# Antibody Fv designs against a bacterial putative nucleotidyltransferase

Starting Fv: VH: EVQLVESGGGLVQPGGSLRLSCAASGFTSPFIPTHWVRQAPGKGLEWVAYINPHSGTTYYADSVKGRFTISADTSKNTAYLQMNSLRAEDTAVYYCAREGTGPPALYAVFEYWGQGTLVTVSS VL: DIQMTQSPSSLSASVGDRVTITCRASQSISNYLAWYQQKPGKAPKLLIYSASSLQSGVPSRFSGSRSGTDFTLTISSLQPEDFATYYCQQDQSLPLTFGQGTKVEIK

Target, a putative nucleotidyltransferase or one domain of it: MVEMYMIWITSDRIEPTMKVKNVKIPIAQIKELCQLYHINKFALFGSVLRDDFMPNSDIDVLVEFQVGYTPGFFKLHQIQEEISQLFDGRKIDLVTPKFLNYQIRDQILDEMEVCYVAKG

Co-folded model of the target and the binder:
Amino acid sequence: MVEMYMIWITSDRIEPTMKVKNVKIPIAQIKELCQLYHINKFALFGSVLRDDFMPNSDIDVLVEFQVGYTPGFFKLHQIQEEISQLFDGRKIDLVTPKFLNYQIRDQILDEMEVCYVAKG
Amino acid sequence: EVQLVESGGGLVQPGGSLRLSCAASGFTSPFIPTHWVRQAPGKGLEWVAYINPHSGTTYYADSVKGRFTISADTSKNTAYLQMNSLRAEDTAVYYCAREGTGPPALYAVFEYWGQGTLVTVSS
Amino acid sequence: DIQMTQSPSSLSASVGDRVTITCRASQSISNYLAWYQQKPGKAPKLLIYSASSLQSGVPSRFSGSRSGTDFTLTISSLQPEDFATYYCQQDQSLPLTFGQGTKVEIK
């Protein structure tokens, strides 16, 4: 499971972009952003992975920062804006695992589409 | 090699206008958010404005909101501060500043600063 | 807005002294605090970020610490080049706010 996701995320020569059900995934740019901001995991979840995704729907994004690299509210908003530009300016709902409702956390982690996982 | 250079400061009468420029060079990305921070003579530092050049999102300190406009031209790697309806209390050295590109990149802290440009608002 | 209160406003010390500057936040800002050094006629220079992380190229005599909403910058053995004004800055939320500064003078 994790090894398959690592191939998709770290295989920049095999696939310059990846598509999930509703959007094109700019893997190379996501990798650069994650390296800049010390993000260990970048994943999509929610309606972007389902048939009820609408032209005006937000994109739900989960990021996991490296231990000790938790940004403040303002910086998190900046990162959200930068991710929005990677998806053609579409509104991004950015969350971290610590801010997920614990009642639905495991469901989201099971359903999410991982776009990037850091090596090491 | 990384450099921020402000220009456009000078003497202006109250109610007047001035446009400051912040030219960046040596950065690997033109999309780094830019801030303006000012310092009145003999006083401390005051954050003034912010722009994210990707989204065009801007924020302003209450003291300048409605009078100042920050903008960016990513093709020139340059940010601007248009200052209108200037008041005596706007007299300050204006610094442009950029956030970090290494380990401090996760924080809204200023790793890079220009030399500052003086704006004097006096009758 | 989050207010940052520095103390003292100024101090005099001799070369070799241990110098401590404090900064108090008006509300919780976690560890989202930076320290800057500014010499006359120059732009500020980042010393510490995230309360205690030393910026690259900054001498190890500088250190930062946090206790609740109280933050401390320490210079373990003051050098002649440390004559400057020091500012704290919170980066938790907008507006970004600075302390009013602490001027360190060499006796």
């Amino acid at each position: 499971m994790v090894e398959m996701y690592m191939i998709w995320i770290t295989s920049d020569r095999i696939e310059p972009t990846m598509k999930v059900k509703n959007v094109k995934i700019p893997i190379a740019q996501i990798k650069e952003l994650c390296q800049l901001y010390h993000i260990n995991k970048f994943a999509l979840f929610g309606s972007v992975l389902r048939d009820d995704f609408m032209p005006n729907s937000d994109i739900d994004v989960l990021v996991e920062f490296q231990v000790g690299y938790t940004p403040g509210f303002f910086k998190l908003h900046q990162i959200q804006e930068e991710i929005s530009q990677l998806f053609d300016g579409r509104k991004i709902d950015l969350v971290t695992p610590k801010f997920l409702n614990y009642q639905i956390r495991d469901q989201i982690l099971d359903e999410m589409e991982v776009c990037y996982v850091a090596k090491g | 090699e990384v450099q921020l250079v402000e220009s456009g400061g000078g003497l202006v009468q109250p109610g007047g206008s001035l446009r400051l420029s912040c030219a960046a060079s040596g950065f690997t990305s033109p999309f780094i958010p830019t801030h303006w921070v000012r310092q009145a003579p003999g006083k401390g530092l005051e954050w003034v404005a912010y722009i994210n050049p990707h989204s065009g999102t801007t924020y302003y300190a209450d003291s300048v909101k409605g009078r100042f406009t920050i903008s960016a031209d990513t093709s020139k790697n340059t940010a601007y501060l248009q200052m209108n309806s200037l008041r005596a209390e706007d007299t300050a050295v204006y610094y442009c500043a950029r956030e970090g590109t290494g380990p401090p990149a996760l924080y809204a802290v200023f790793e890079y600063w220009g030399q500052g440009t003086l704006v004097t608002v006096s009758s | 807005d989050i207010q940052m209160t520095q103390s003292p406003s100024s101090l005099s010390a001799s070369v070799g002294d241990r110098v401590t500057i404090t900064c108090r936040a008006s509300q919780s800002i976690s560890n989202y605090l930076a320290w800057y050094q500014q010499k006359p006629g120059k732009a500020p220079k980042l010393l510490i970020y995230s309360a205690s992380s030393l910026q690259s190229g900054v001498p190890s005599r500088f250190s930062g610490s946090r206790s609740g909403t109280d933050f401390t910058l320490t210079i373990s053995s003051l050098q002649p080049e440390d004559f400057a004004t020091y500012y704290c800055q919170q980066d938790q939320s907008l507006p970004l706010t600075f302390g009013q500064g602490t001027k360190v003078e060499i006796k």

The starting design sat across a helical stretch of the target, F73 to E81, and the loop before it. Heavy Y50, heavy A108, light L94 and light L96 surrounded target F74, while heavy E99 formed a salt bridge with target K75. Heavy L106 reached target Y37, and light Y32 hydrogen-bonded to the loop's backbone.

All structures and binding effects here are model predictions, and experiments might show otherwise. Numbering is sequential along each chain, and "the reference" means the best design so far.

## 1. Heavy T57->V/T101->Y

Heavy T57, in CDR-H2, hydrogen-bonded to target E81, while heavy T101, in CDR-H3, had no lasting contact. Our model estimated that the pair diminished binding, and it found no reliable pose. Valine lacks the hydroxyl and tyrosine adds bulk, but neither edit was tested alone.

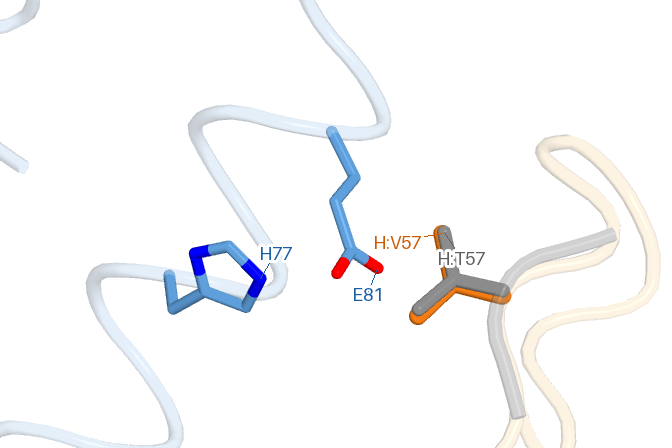
Heavy T57->V near target H77 and E81, with the old side chain gray, the new one orange and target residues blue. The close-ups each come from a single predicted structure, whose polar contacts are dashed; the text goes by what most predictions agree on, which may be fewer bonds.

## 2. Light Q92->V

Light Q92, in CDR-L3, lay against target F73 and shared a backbone hydrogen bond with F74. What valine did, basically, was reduce predicted binding and leave the pose uncertain. A short, branched side chain may have covered F73 poorly or disturbed that backbone pairing.

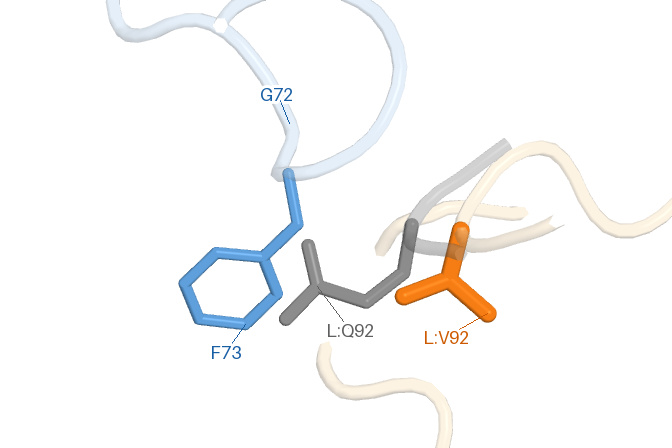
Light Q92->V beside target G72 and F73.

## 3. Heavy Y50->F

Heavy Y50, in CDR-H2, rested on target F74 and Q78. Phenylalanine here: a worse predicted binder, with no dependable pose. Only the hydroxyl was removed, suggesting that it mattered beside polar Q78, although the starting model showed no hydrogen bond there.

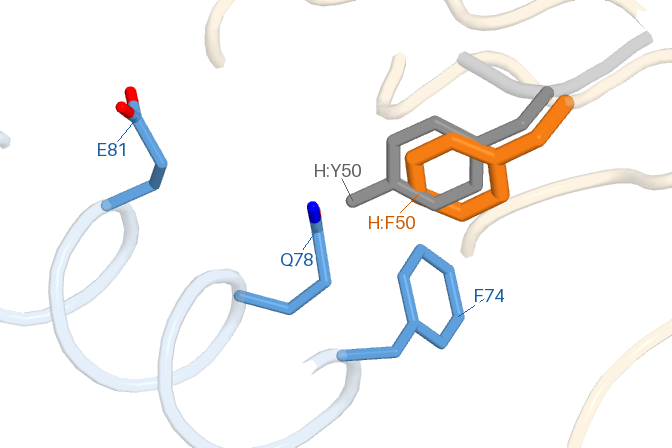
Heavy Y50->F with target F74, Q78 and E81.

## 4. Heavy Y107->K

Heavy Y107, in CDR-H3, only grazed target G68, Y69, T70 and K75. Benchmarked against the reference, the lysine variant ranked lower for predicted binding and could not be placed reliably. The ring may have supported its own loop, and a positive charge near K75 may also have been unwelcome.

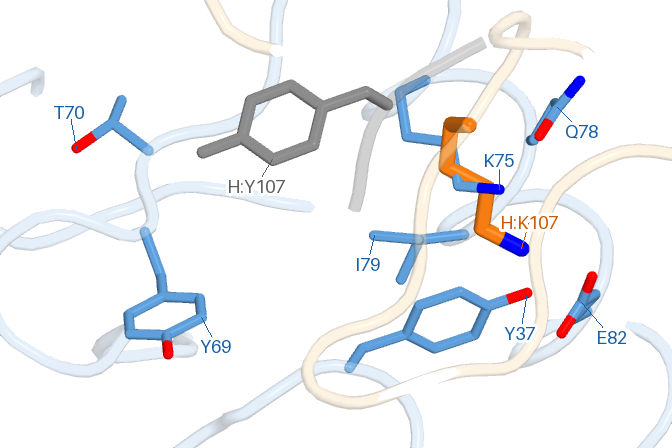
Heavy Y107->K, superimposed on the reference pose, near target Y37, Y69, T70 and K75.

## 5. Heavy S55->N

Heavy S55, in CDR-H2, sat against target E81. Our model estimated that asparagine diminished binding, and no convincing pose emerged. The longer amide may have fitted this spot less well than a compact hydroxyl.

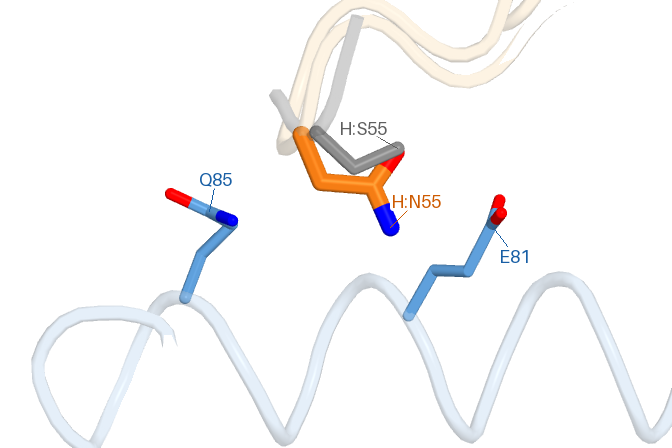
Heavy S55->N, superimposed on the reference pose, near target E81 and Q85.

## 6. Heavy S55->H/A105->S

This design paired another replacement for heavy S55, beside target E81, with an edit at heavy A105, whose CDR-H3 backbone hydrogen-bonded to target K75. What the edits did, basically, was reduce predicted binding and unsettle the pose. Histidine's bulk or serine's polarity could have been responsible.

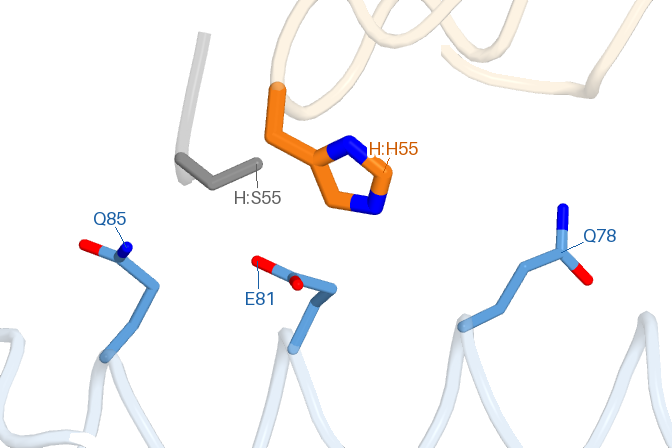
Heavy S55->H with target Q78, E81 and Q85.

## 7. Light L96->W

Light L96, in CDR-L3, touched target F74. Tryptophan here: a worse binder in the prediction, without a trustworthy pose. The large indole probably crowded the pocket around F74.

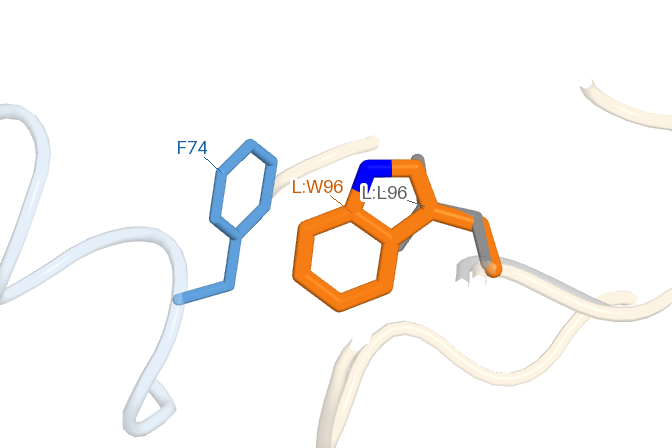
Light L96->W, superimposed on the reference pose, beside target F74.

## 8. Heavy I32->L/H54->F

Heavy I32, in CDR-H1, had no consistent contact, and heavy H54, in CDR-H2, brushed target E82 and Q85. Benchmarked against the reference, this variant ranked higher for predicted binding and replaced it.

Heavy F54 lay on target E82, Q85 and L86, heavy L32 still made no lasting contact, and light Q92 gained a hydrogen bond to the backbone of target F73. A nonpolar ring plausibly suited L86 and the neighboring side-chain carbons, but the two edits were never separated.

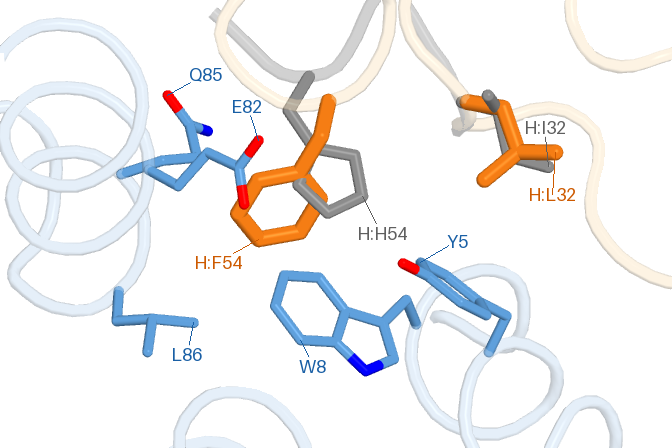
Heavy I32->L/H54->F, with the old binder superimposed on the new pose, near target E82, Q85 and L86.

## 9. Heavy Y50->M/light L94->F

Heavy Y50 and light L94, in CDR-L3, both touched target F74, and the tyrosine now also hydrogen-bonded to target Q78. Our model estimated that the pair greatly diminished binding, leaving no credible pose. Losing the tyrosine's ring and hydroxyl, enlarging the leucine, or both may have spoiled the pocket.

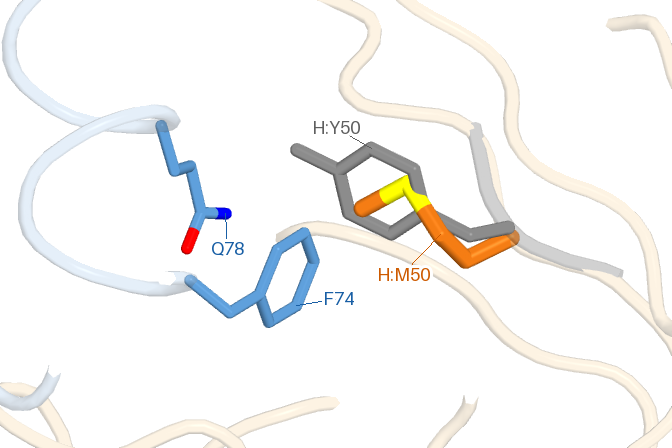
Heavy Y50->M, superimposed on the reference pose, with target F74 and Q78.

## 10. Heavy S55->T

Heavy S55 still sat against target E81. What threonine did, basically, was boost predicted binding, making this the reference.

Heavy T55 touched both target E81 and E82. Elsewhere, the backbone of heavy G102 gained a hydrogen bond to target H38, and heavy Y59 stopped packing against target H77. Unlike asparagine or histidine, threonine kept the compact hydroxyl, and its methyl probably filled a small gap.

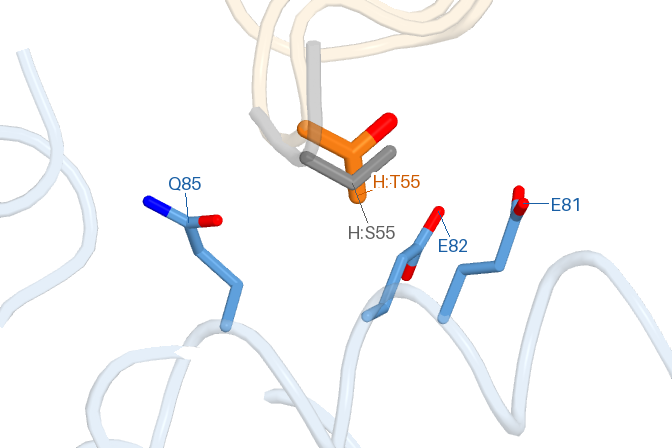
Heavy S55->T with target E81, E82 and Q85.

## 11. Heavy Y50->H

Heavy Y50 covered target F74 and hydrogen-bonded to Q78. Histidine here: a worse predicted binder. It only skimmed both residues, so the smaller ring apparently lacked the reach for either job.

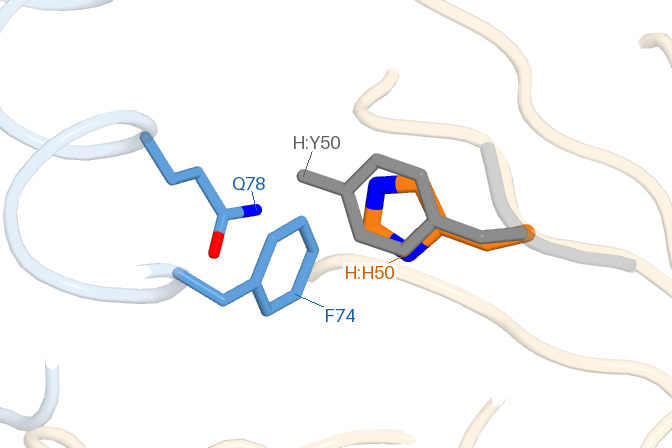
Heavy Y50->H beside target F74 and Q78.

## 12. Heavy L106->F

Heavy L106, in CDR-H3, nestled among target Y37, F65, Y69 and P71. Benchmarked against the reference, the phenylalanine variant ranked far lower for predicted binding.

The ring kept those neighbors and added target T70, while heavy G102 lost its bond to target H38. The contacts hardly explained so large a drop, though the ring may have been too bulky.

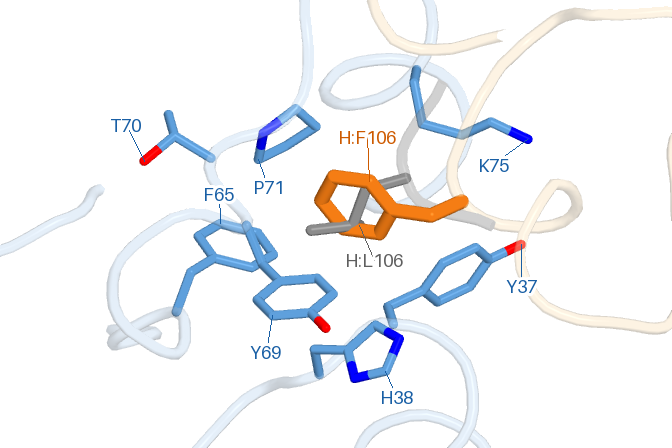
Heavy L106->F among target Y37, H38, F65, Y69, T70 and P71.

## 13. Heavy N52->S

Heavy N52, in CDR-H2, hydrogen-bonded to target E82. Our model estimated that serine sharply diminished binding, and the pose became uncertain. The shorter side chain probably could not reach the carboxylate.

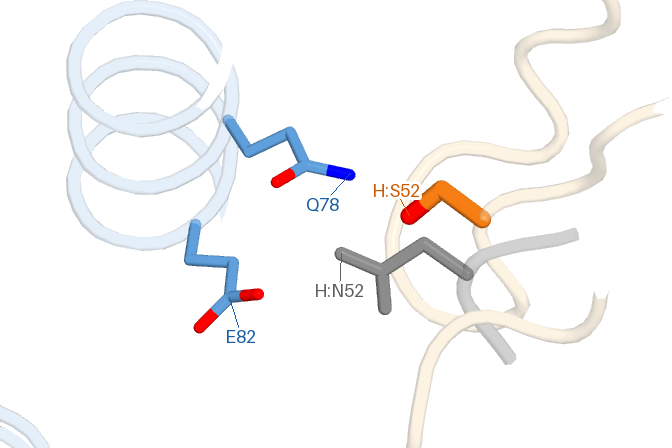
Heavy N52->S near target Q78 and E82.

## 14. Heavy L106->I

Heavy L106 again lay among target Y37, F65, Y69 and P71. What isoleucine did, basically, was boost predicted binding, and the edit was carried forward. The contacts were unchanged and offered no explanation. Branching nearer the backbone may have improved the fit or steadied the loop.

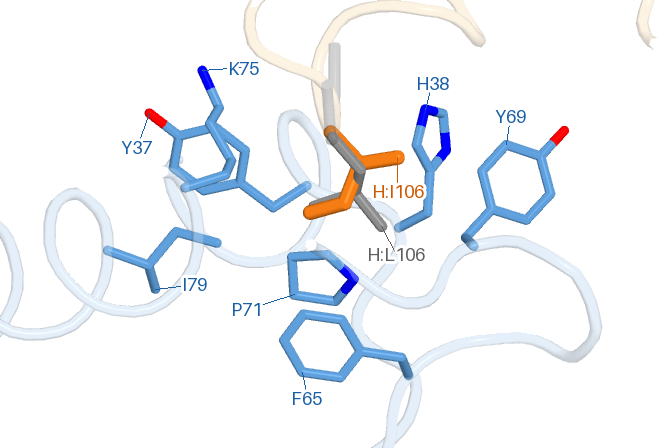
Heavy L106->I among target Y37, F65, Y69 and P71.

## 15. Heavy Y107->G

Heavy Y107 by now hydrogen-bonded to the backbone of target G68. Glycine here: a far worse predicted binder.

Heavy G107 only grazed target K75. Heavy I106 lost target Y37 and F65, and heavy Y59 lost its hydrogen bond to target H77. Together with the lysine result, this suggested that the tyrosine helped hold CDR-H3 in shape.

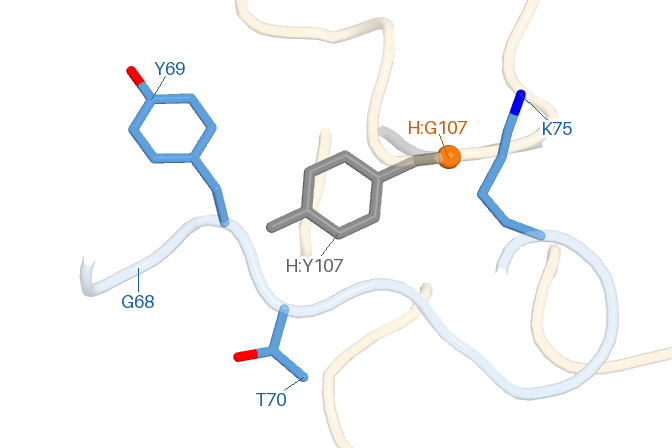
Heavy Y107->G near target G68, Y69, T70 and K75.

## 16. Heavy G102->S

Heavy G102, in CDR-H3, hydrogen-bonded through its backbone to target H38. Benchmarked against the reference, the serine variant ranked higher for predicted binding and took its place.

Serine made no lasting target contact. However, heavy L32 reached target L36, heavy P104 met target Y69, and heavy Y59 replaced heavy T57 as the hydrogen-bond partner of target E81. Heavy E99 lost its bond to target Q78. The benefit was probably indirect, perhaps from a less flexible loop.

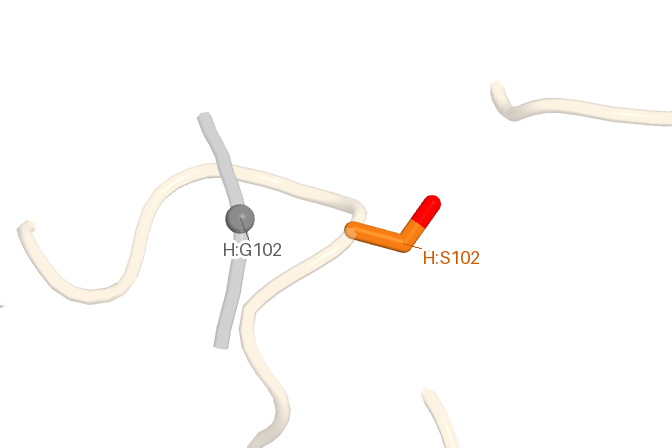
Close-up of heavy G102->S, with no target residue near enough to be drawn.

## 17. Heavy I106->V

Heavy I106 now touched target Y37, Y69, T70 and P71. Our model estimated that valine left binding about the same, so isoleucine stayed.

Valine touched target F65 in place of T70, and heavy Y107 bonded to the backbone of target G68. Branching near the backbone, which valine and isoleucine share, seemed to matter more than the extra carbon.

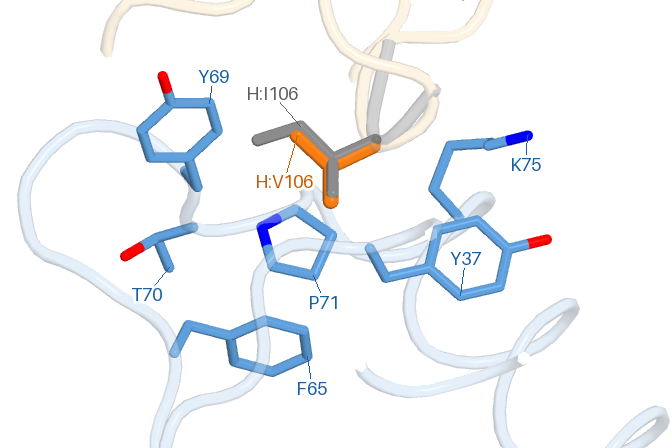
Heavy I106->V among target Y37, F65, Y69, T70 and P71.

## The best design and what the target wanted

Design 16 was the best overall, carrying heavy I32->L/H54->F/S55->T/G102->S/L106->I. Its predicted binding was far better than the start's, and its interface was modelled with confidence.

Final Fv: VH: EVQLVESGGGLVQPGGSLRLSCAASGFTSPFLPTHWVRQAPGKGLEWVAYINPFTGTTYYADSVKGRFTISADTSKNTAYLQMNSLRAEDTAVYYCAREGTSPPAIYAVFEYWGQGTLVTVSS VL: DIQMTQSPSSLSASVGDRVTITCRASQSISNYLAWYQQKPGKAPKLLIYSASSLQSGVPSRFSGSRSGTDFTLTISSLQPEDFATYYCQQDQSLPLTFGQGTKVEIK

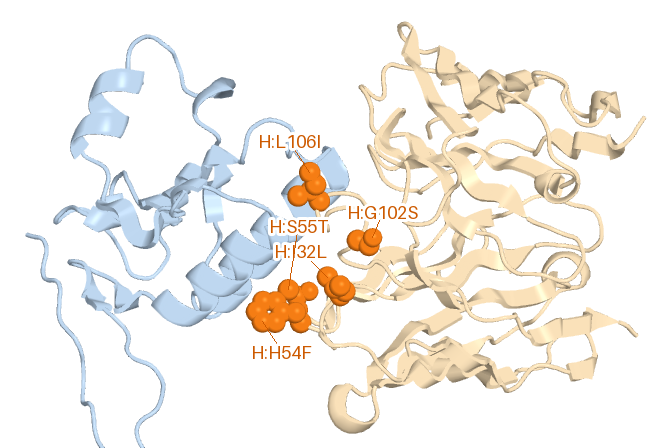
The final complex, with the target pale blue, the binder pale orange and side chains that differ from the start as orange spheres.

Around target F74, the predictions favored tyrosine at heavy 50, which also bonded to target Q78, and glutamine at light 92. Both light-chain leucines, 94 and 96, stayed. The heavy E99 salt bridge to target K75 and the light Y32 backbone bonds persisted but were never tested.

Along target E81 to L86, the predictions favored asparagine at heavy 52, threonine at heavy 55, and phenylalanine at heavy 54 together with leucine at heavy 32. In CDR-H3 they favored isoleucine or valine at heavy 106 for the patch around target Y37 and Y69, tyrosine at heavy 107 and serine at heavy 102.

They argued against large rings at heavy 106 or light 96, side chains longer than threonine at heavy 55, shortening heavy N52 or light Q92, and replacing heavy Y50 or Y107.